# Shaping an antibody against a SnoaL-like protein

The target is a SnoaL-like domain-containing protein from Actinomycetes. Its site is a patch of helices and loops where small, nonpolar side chains lie among charged ones.

Target sequence: MTDAVTDAPTQQTAEAEVTAVVVAMYRALGDRAAFDAHLHPEITIWESDADALLHGLTALDELRDVRRERGADGPAPTSVGPEEIRADVWGDVAVVRYLLRATFPAPTADERFRVTDVLRREQTWRIVHHHAEKLA

Starting antibody Fv: VH: QVQLVQSGAEVKKPGSSVKVSCKASGYTLSDHPIHWVRQAPGQGLEWMGIIEPVSSITYYNQRFKGRVTITADESTSTAYMELSSLRSEDTAVYYCARKDYYKEAFAYWGQGTLVTVSS VL: DIVMTQTPLSLSVTPGQPASISCRSSQSFSSKSRIPLLHWYLQKPGQSPQLLIYKASKRASGVPDRFSGSGSGTDFTLKISRVEAEDVGVYYCMQGLQLPLTFGQGTKLEIK

Structure prediction before any mutation:
Amino acid sequence: MTDAVTDAPTQQTAEAEVTAVVVAMYRALGDRAAFDAHLHPEITIWESDADALLHGLTALDELRDVRRERGADGPAPTSVGPEEIRADVWGDVAVVRYLLRATFPAPTADERFRVTDVLRREQTWRIVHHHAEKLA
Amino acid sequence: QVQLVQSGAEVKKPGSSVKVSCKASGYTLSDHPIHWVRQAPGQGLEWMGIIEPVSSITYYNQRFKGRVTITADESTSTAYMELSSLRSEDTAVYYCARKDYYKEAFAYWGQGTLVTVSS
Amino acid sequence: DIVMTQTPLSLSVTPGQPASISCRSSQSFSSKSRIPLLHWYLQKPGQSPQLLIYKASKRASGVPDRFSGSGSGTDFTLKISRVEAEDVGVYYCMQGLQLPLTFGQGTKLEIK
């Protein structure tokens, strides 16, 4: 406990910072500009509902538009958030792994995903690669 | 229903600071980012910044050069915008606003708070 | 920053006549432009802005069908098929795509 609190803020502070990025990002679902402020413009993405690697925010926006049109008749999620977050930081690079849970109004079942985010710090920490795999 | 209710009008001297509040009701404050937008008399709308209330992560319009600070207090369901080193050009109506999940547009606006900066 | 340019900045219309407002962005919203995050707001005198059109073409709740939006890429248009006295105010387009969010300069609509 003694080594974490006062005199080594860079490592534990960096882990807390990248964890906060992931948490804040999912709190911004439905606010695309706020969500994407956490993403690098050249981000690459593996999504469970897309076969090809997505490149950049334009590709992500296209997928989002398809998803939103499909969901226009269905419920919005009641919550979406990371669980069991594990962050590792090496200088200006970080890897954050977590389970992502999306909950919906009954009778729609929860959805869960295994997620790995790679982040890079330039001015701020931003996600440069996102991999989400839906769990059964 | 979602409502955003702001604090009352203020008169300030140049060089001082102002802190405007925005109380949210009808939803949980931490579930949605809050944006701040201002409008000088006879002028258009200018976006100032955003906060994600849980993490307190913010993004500010660089036009304010570090003079704006946005905060949130989940226990009172209230967001705040503080503008420091006030100038006469900061005389404006200040709005808080929140997006609708599906519309992705500002569907909810506070009533506005007039801040007048005069000597 | 994405610059949003509205034309005209002022518009005086005889009641019952159509009105059209243009909004141009300095950057394209999407190469495929399927659903642009381009929104229109109306600010009536003495009021907060209210959402009128979202995602270029979709009317917000309670907005009359005489209002319509269209456009893609960098060019967007708001049309009012028959202007009424209650339509008086300032119309703003806004891009919701990236921070900082940016508005057009506004178009003031008046009745002749």

All structures and binding effects here come from computation, not measurement. Numbering is sequential along each chain. Antibody residues are marked heavy or light, and unmarked residues belong to the target. Each candidate is built on the best design so far, called the parent.

## Light I35->K

Does light I35->K cost any binding?

Prediction: No, binding holds. In CDR-L1, isoleucine rests against D65 and E69. Lysine leaves D65 but forms a salt bridge with E69, apparently an even trade. The parent stays.

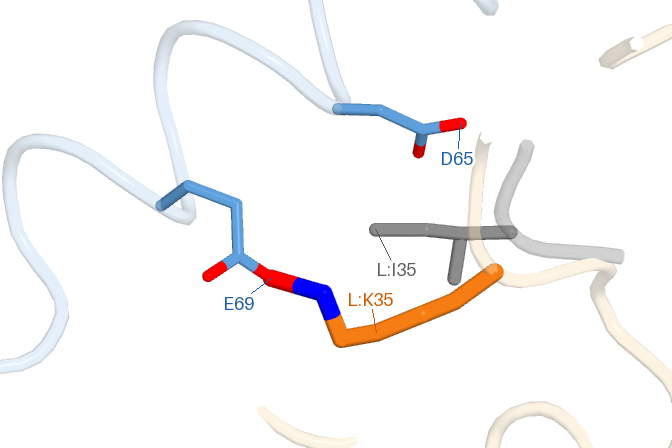
Light I35->K near D65 and E69, with the old side chain gray, the new one orange and target residues blue. Dashes in these pictures mark polar contacts in a single prediction; the description keeps to bonds found in a majority of the models.

## Heavy Y102->F

How does affinity respond to heavy Y102->F?

Prediction: It rises. This CDR-H3 tyrosine lies against A76 and hydrogen-bonds to its backbone. Phenylalanine lacks the hydroxyl but contacts both P75 and A76, so nonpolar packing may outweigh the lost bond in this parent. The change is carried forward.

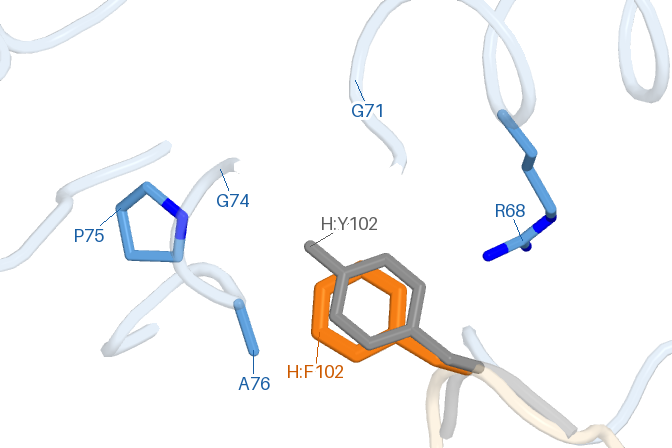
Heavy Y102->F beside G74, P75 and A76.

## Heavy E52->D, light K58->L, light L97->M

Which way does binding move with these changes?

Prediction: Sharply downward. In the parent, heavy E52 (CDR-H2) meets A24 and R27, light K58 (CDR-L2) forms a salt bridge with E69, and light L97 (CDR-L3) grazes A33 and D61. The candidate cannot be placed reliably on the target, so there are no new contacts to explain the loss. It is dropped.

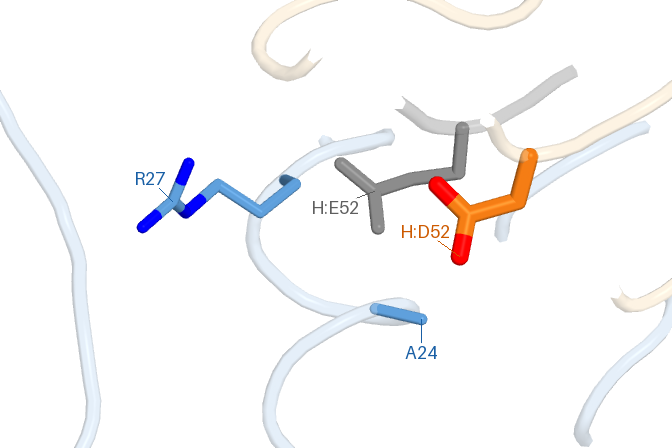
Heavy E52->D near A24 and R27.

## Heavy K99->I, heavy F102->Y, light S31->R

Where does this candidate land relative to the parent?

Prediction: Far above it. Heavy I99 in CDR-H3 still lies against D31, without lysine's salt bridge. The restored tyrosine hydrogen-bonds to the backbone of G74, P75 and A76. In CDR-L1, arginine exchanges serine's hydrogen bond to E62 for contact with T58, while light K58 loses its bridge to E69.

Isoleucine may avoid the cost of burying a charge, but no change can be credited alone. This becomes the parent.

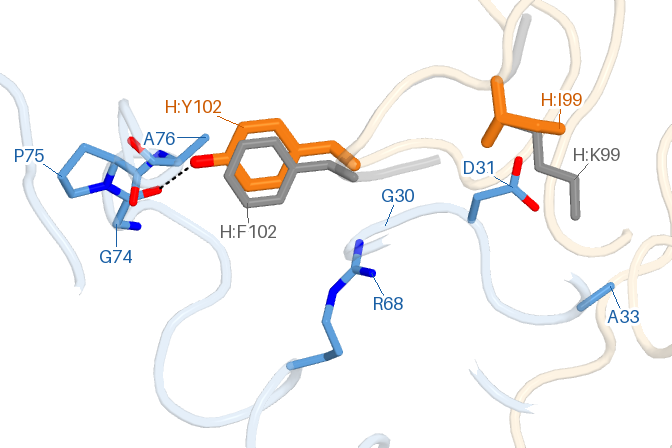
Heavy F102->Y and heavy K99->I with D31, G74, P75 and A76.

## Light L97->M

Should we expect weaker binding from light L97->M?

Prediction: No, about the same. Methionine, like leucine, only brushes A33 and D61, and the parent stays. This suggests that the earlier loss involved heavy E52->D or light K58->L, though the parent differs.

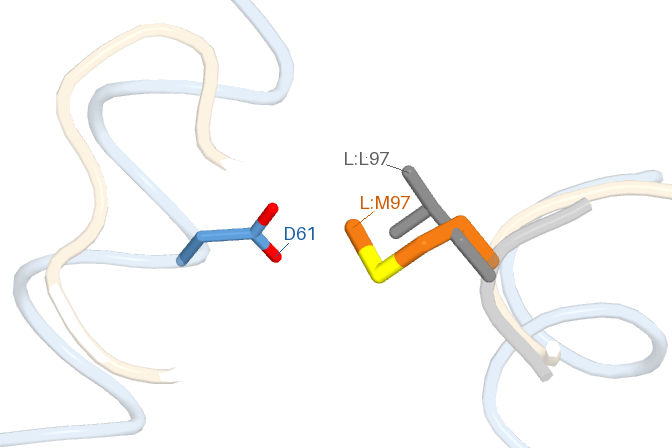
Light L97->M near D61.

## Heavy S30->L, light L37->F, light G96->R

Do these changes cost any binding?

Prediction: Yes, a great deal. In the parent, heavy S30 (CDR-H1) grazes R27, light L37 (CDR-L1) rests on R32, and light G96 (CDR-L3) just reaches A33. Each replacement is larger, so crowding is plausible, but no dependable bound structure emerges to show it. The parent stays.

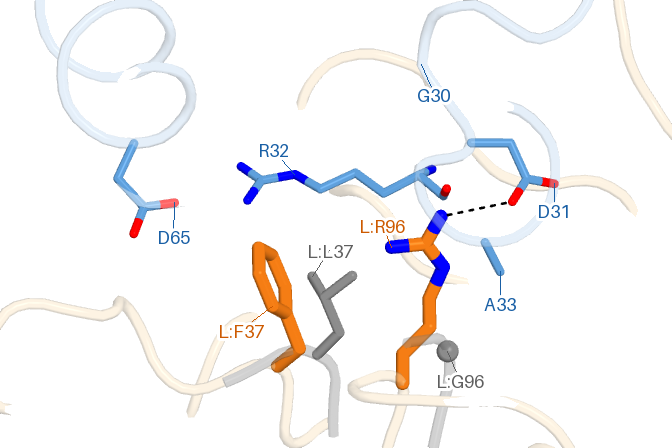
Light G96->R and light L37->F around D31, R32 and A33.

## Heavy I57->E, light R34->K, light G96->F

What happens to affinity with this combination?

Prediction: It falls steeply. Heavy I57 in CDR-H2 covers A20, V21 and H38, whereas glutamate only skims A24 and H38. In CDR-L1, arginine's packing against D61 gives way to lysine's faint contact with D65. Light F96 presses against D31.

Charge on a largely nonpolar patch may hurt, as may bulk in place of glycine. None of the changes is kept.

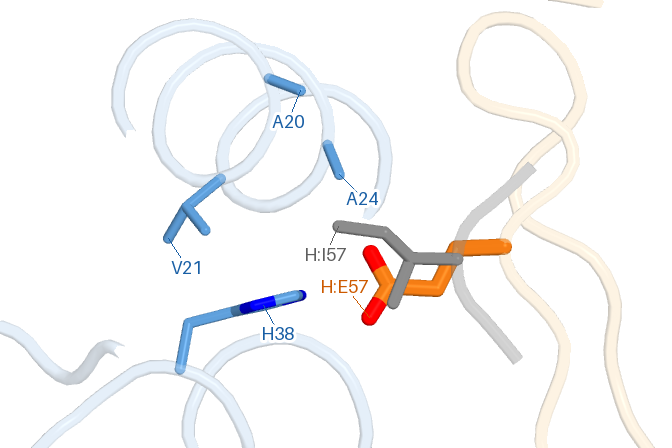
Heavy I57->E with A20, V21, A24 and H38.

## Heavy P33->I

In which direction does heavy P33->I move binding?

Prediction: Neither; it stays flat. This CDR-H1 proline sits on A28, and isoleucine also reaches D31 and A34. Heavy E52 gains a salt bridge to R27, but heavy I57 leaves H38. The added contacts bring no clear benefit, and the parent stays.

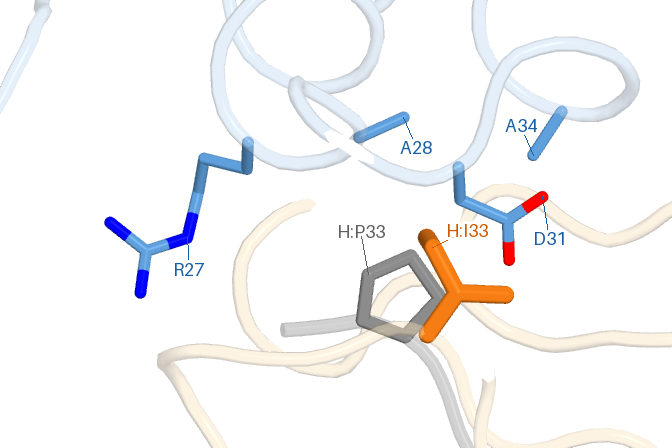
Heavy P33->I among A28, D31 and A34.

## Heavy D31->F, heavy Y102->F, light R31->N

How does this candidate stand against the parent?

Prediction: On par. In CDR-H1, aspartate's salt bridge to R27 gives way to a ring lying against R27 and S79. Heavy F102 keeps A76 but loses the backbone hydrogen bonds, and light N31 lets go of T58. New packing may offset the lost polar contacts. The parent is retained.

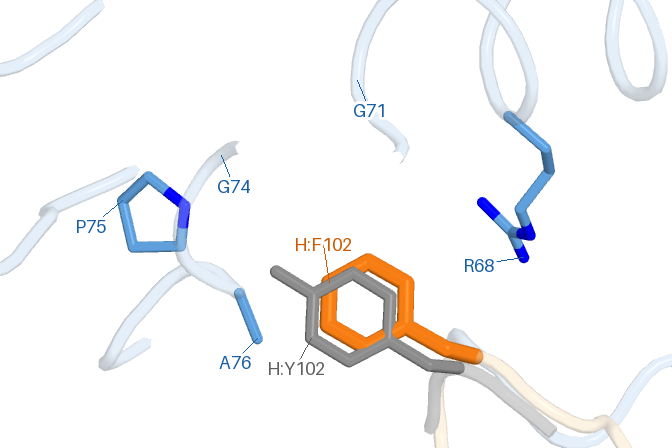
Heavy Y102->F near G74, P75 and A76.

## Heavy S30->R, light R31->E, light L97->T

Should this candidate bind worse than the parent?

Prediction: No, about equally. Heavy R30 brings positive charge near R27, light E31 loses T58, and light T97 grazes A33 but no longer D61. These shifts look unfavorable, so the contacts do not explain the even result. The parent stays.

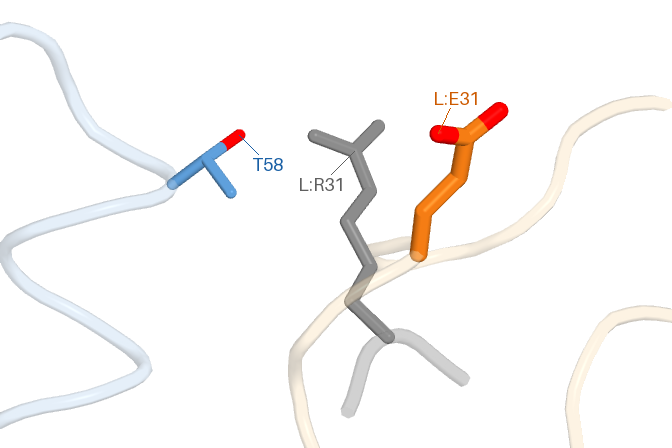
Light R31->E beside T58.

## Light S33->K

Is any binding lost with light S33->K?

Prediction: No, it holds. This CDR-L1 serine contacts E62, while lysine merely brushes D65. No salt bridge forms despite the acidic neighbors, which may be why the charge adds nothing. The change is not kept.

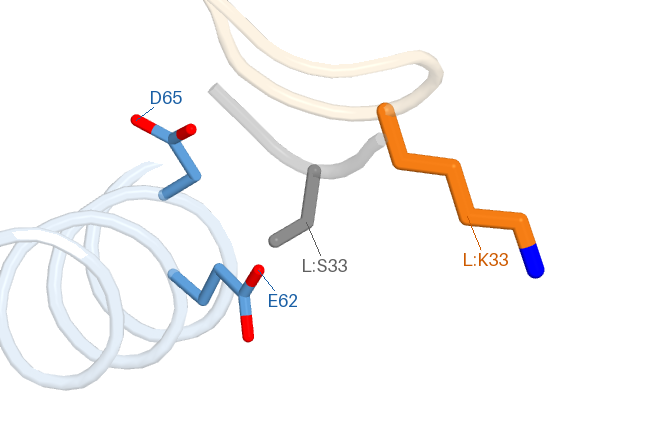
Light S33->K near E62 and D65.

## Heavy E52->H

What does heavy E52->H do to affinity?

Prediction: Affinity rises. Glutamate lies against A24 and R27. Histidine keeps the A24 contact and hydrogen-bonds to both the A24 backbone and H38. Its ring can donate and accept hydrogen bonds, which probably suits it to linking these partners.

Nearby, heavy S30 gains hydrogen bonds to R27 and heavy I50 meets A34, though heavy Y102 loses its bond to G74. This becomes the parent.

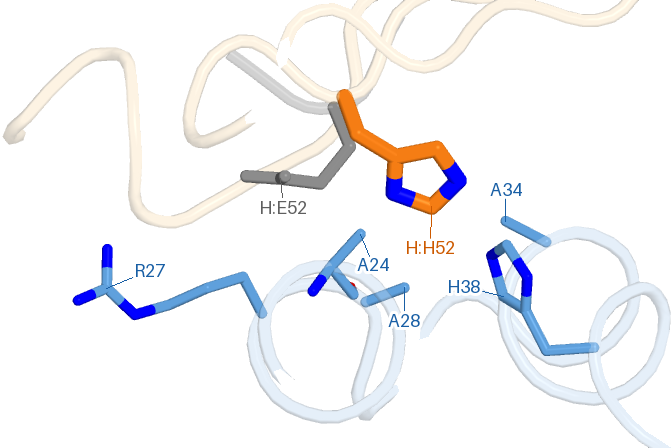
Heavy E52->H with A24, R27 and H38.

## Heavy P33->L, light R31->L, light G96->D

Which way do these changes take binding?

Prediction: Far downward. In this parent, light R31 contacts T58 and forms a salt bridge with D61, despite the nearby positive R32. Leucine there offers only a backbone hydrogen bond to T58. Heavy L33 keeps A28 but shifts from D31 to R27, and light D96 scarcely reaches A33.

R27 also loses its bonds to heavy S30 and heavy D31. The lost polar contacts may together explain the fall. The parent stays.

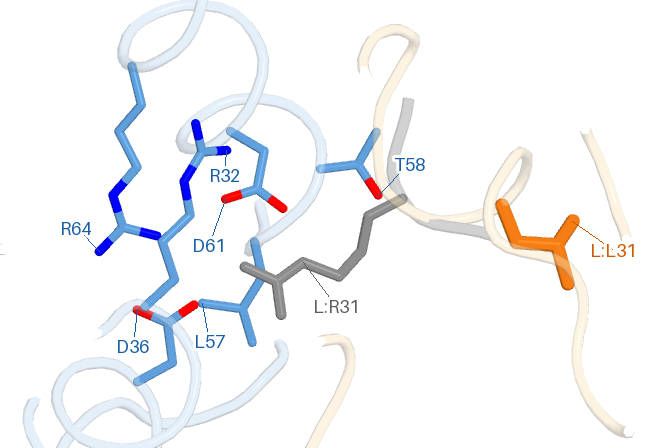
Light R31->L near R32, T58 and D61.

## Heavy S55->K, light K32->A, light L99->I

Where do these changes leave the candidate relative to the parent?

Prediction: Below it. Heavy K55 in CDR-H2 adds V23 to serine's contact with A20. Light A32 in CDR-L1 grazes D61, where lysine has no lasting partner, and light I99 in CDR-L3 keeps leucine's contact with A33. Lysine may be ill suited to nonpolar neighbors, but the contacts give no clear cause. The candidate is dropped.

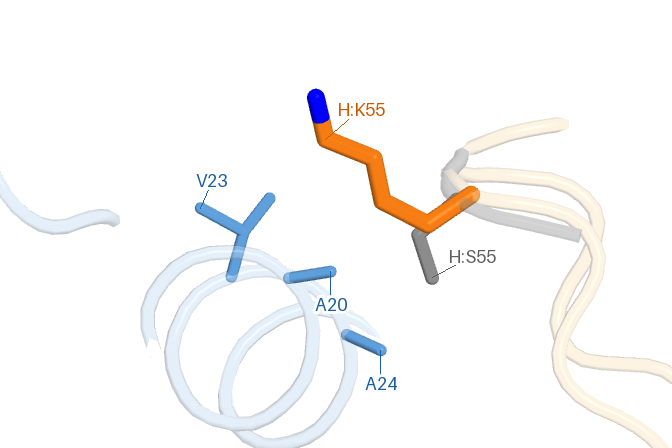
Heavy S55->K beside A20, V23 and A24.

## Heavy P33->N, heavy Y101->F, light R31->G

Is this candidate likely to bind more weakly than the parent?

Prediction: Yes, much more weakly. Heavy N33 hydrogen-bonds to D31 but leaves A28, and light G31 gives up T58 and D61. Heavy F101 in CDR-H3 keeps tyrosine's packing and adds P77. R27 again loses its bonds to heavy S30 and heavy D31, so the cause may again lie around R27 and D61. The parent stays.

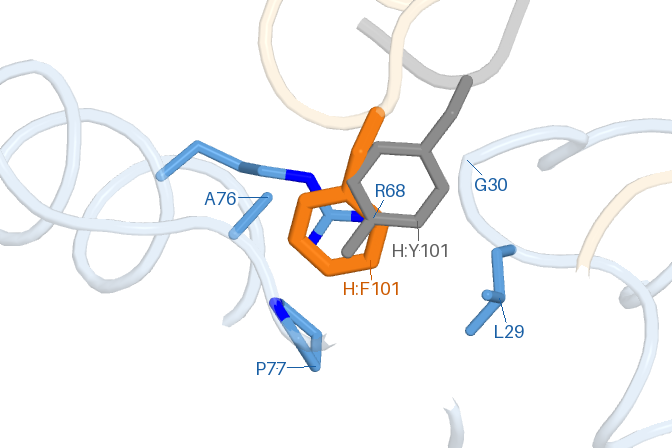
Heavy Y101->F with L29, G30, R68, A76 and P77.

## Heavy Y101->F

Does heavy Y101->F alone cost any binding?

Prediction: No, binding holds. Either ring lies against L29, G30 and A76, and phenylalanine also reaches P77, so the hydroxyl seems dispensable. This points to heavy P33->N, light R31->G or both in the preceding loss. The parent stays.

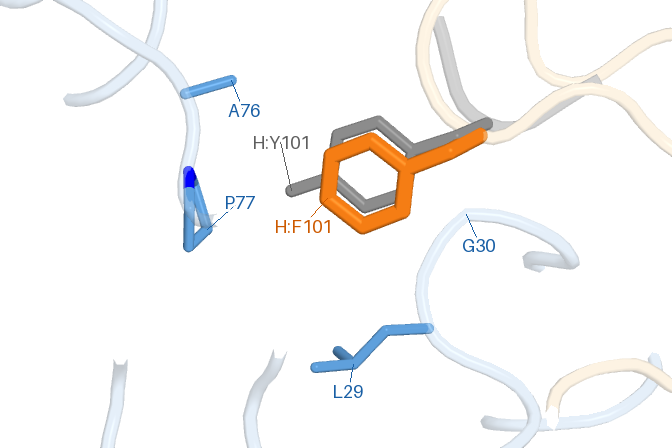
Heavy Y101->F among L29, G30, A76 and P77.

## What this target wants

The best design carries heavy E52->H, heavy K99->I and light S31->R, with heavy Y102 back as it began. It is predicted to bind far better than the start.

Final sequence: VH: QVQLVQSGAEVKKPGSSVKVSCKASGYTLSDHPIHWVRQAPGQGLEWMGIIHPVSSITYYNQRFKGRVTITADESTSTAYMELSSLRSEDTAVYYCARIDYYKEAFAYWGQGTLVTVSS VL: DIVMTQTPLSLSVTPGQPASISCRSSQSFSRKSRIPLLHWYLQKPGQSPQLLIYKASKRASGVPDRFSGSGSGTDFTLKISRVEAEDVGVYYCMQGLQLPLTFGQGTKLEIK

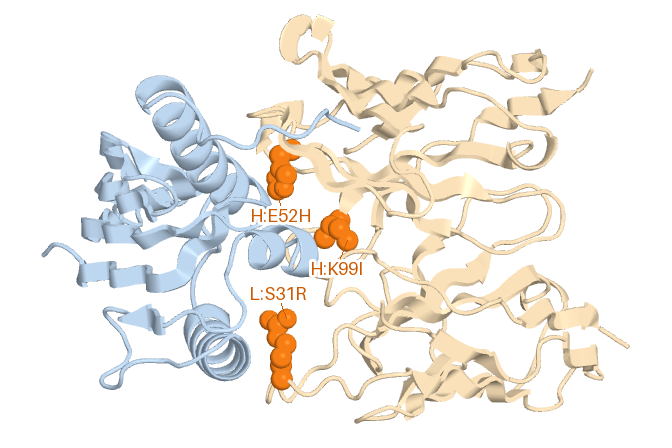
The final complex, with the target pale blue, the antibody pale orange and side chains that differ from the start as orange spheres.

The predictions favor a heavy chain that combines close packing with well-placed polar bonds. Heavy H52 links A24 to H38, a gain shown by a single change. Nonpolar heavy I57 covers A20 and V21, while heavy S30 and heavy D31 hold R27. Heavy H35 hydrogen-bonds to the target's D31, and acidic heavy E104 pairs with R32. Heavy Y101 and heavy Y102 lay aromatic rings against the loops, where phenylalanine can also serve.

Nonpolar heavy I99 and positive light R31 belong to the largest predicted gain, though neither is tested alone. Replacing light R31 is tolerated in candidates whose parent lacks the D61 bridge, but accompanies large losses once that bridge is present.

The predictions discourage replacing light G96, putting charge at heavy positions 55 or 57, and losing the polar contacts to R27 and D61 together. Each warning rests on combined changes, so individual blame is uncertain. Extra contacts, or a lysine placed near acidic residues, do not by themselves ensure better predicted binding.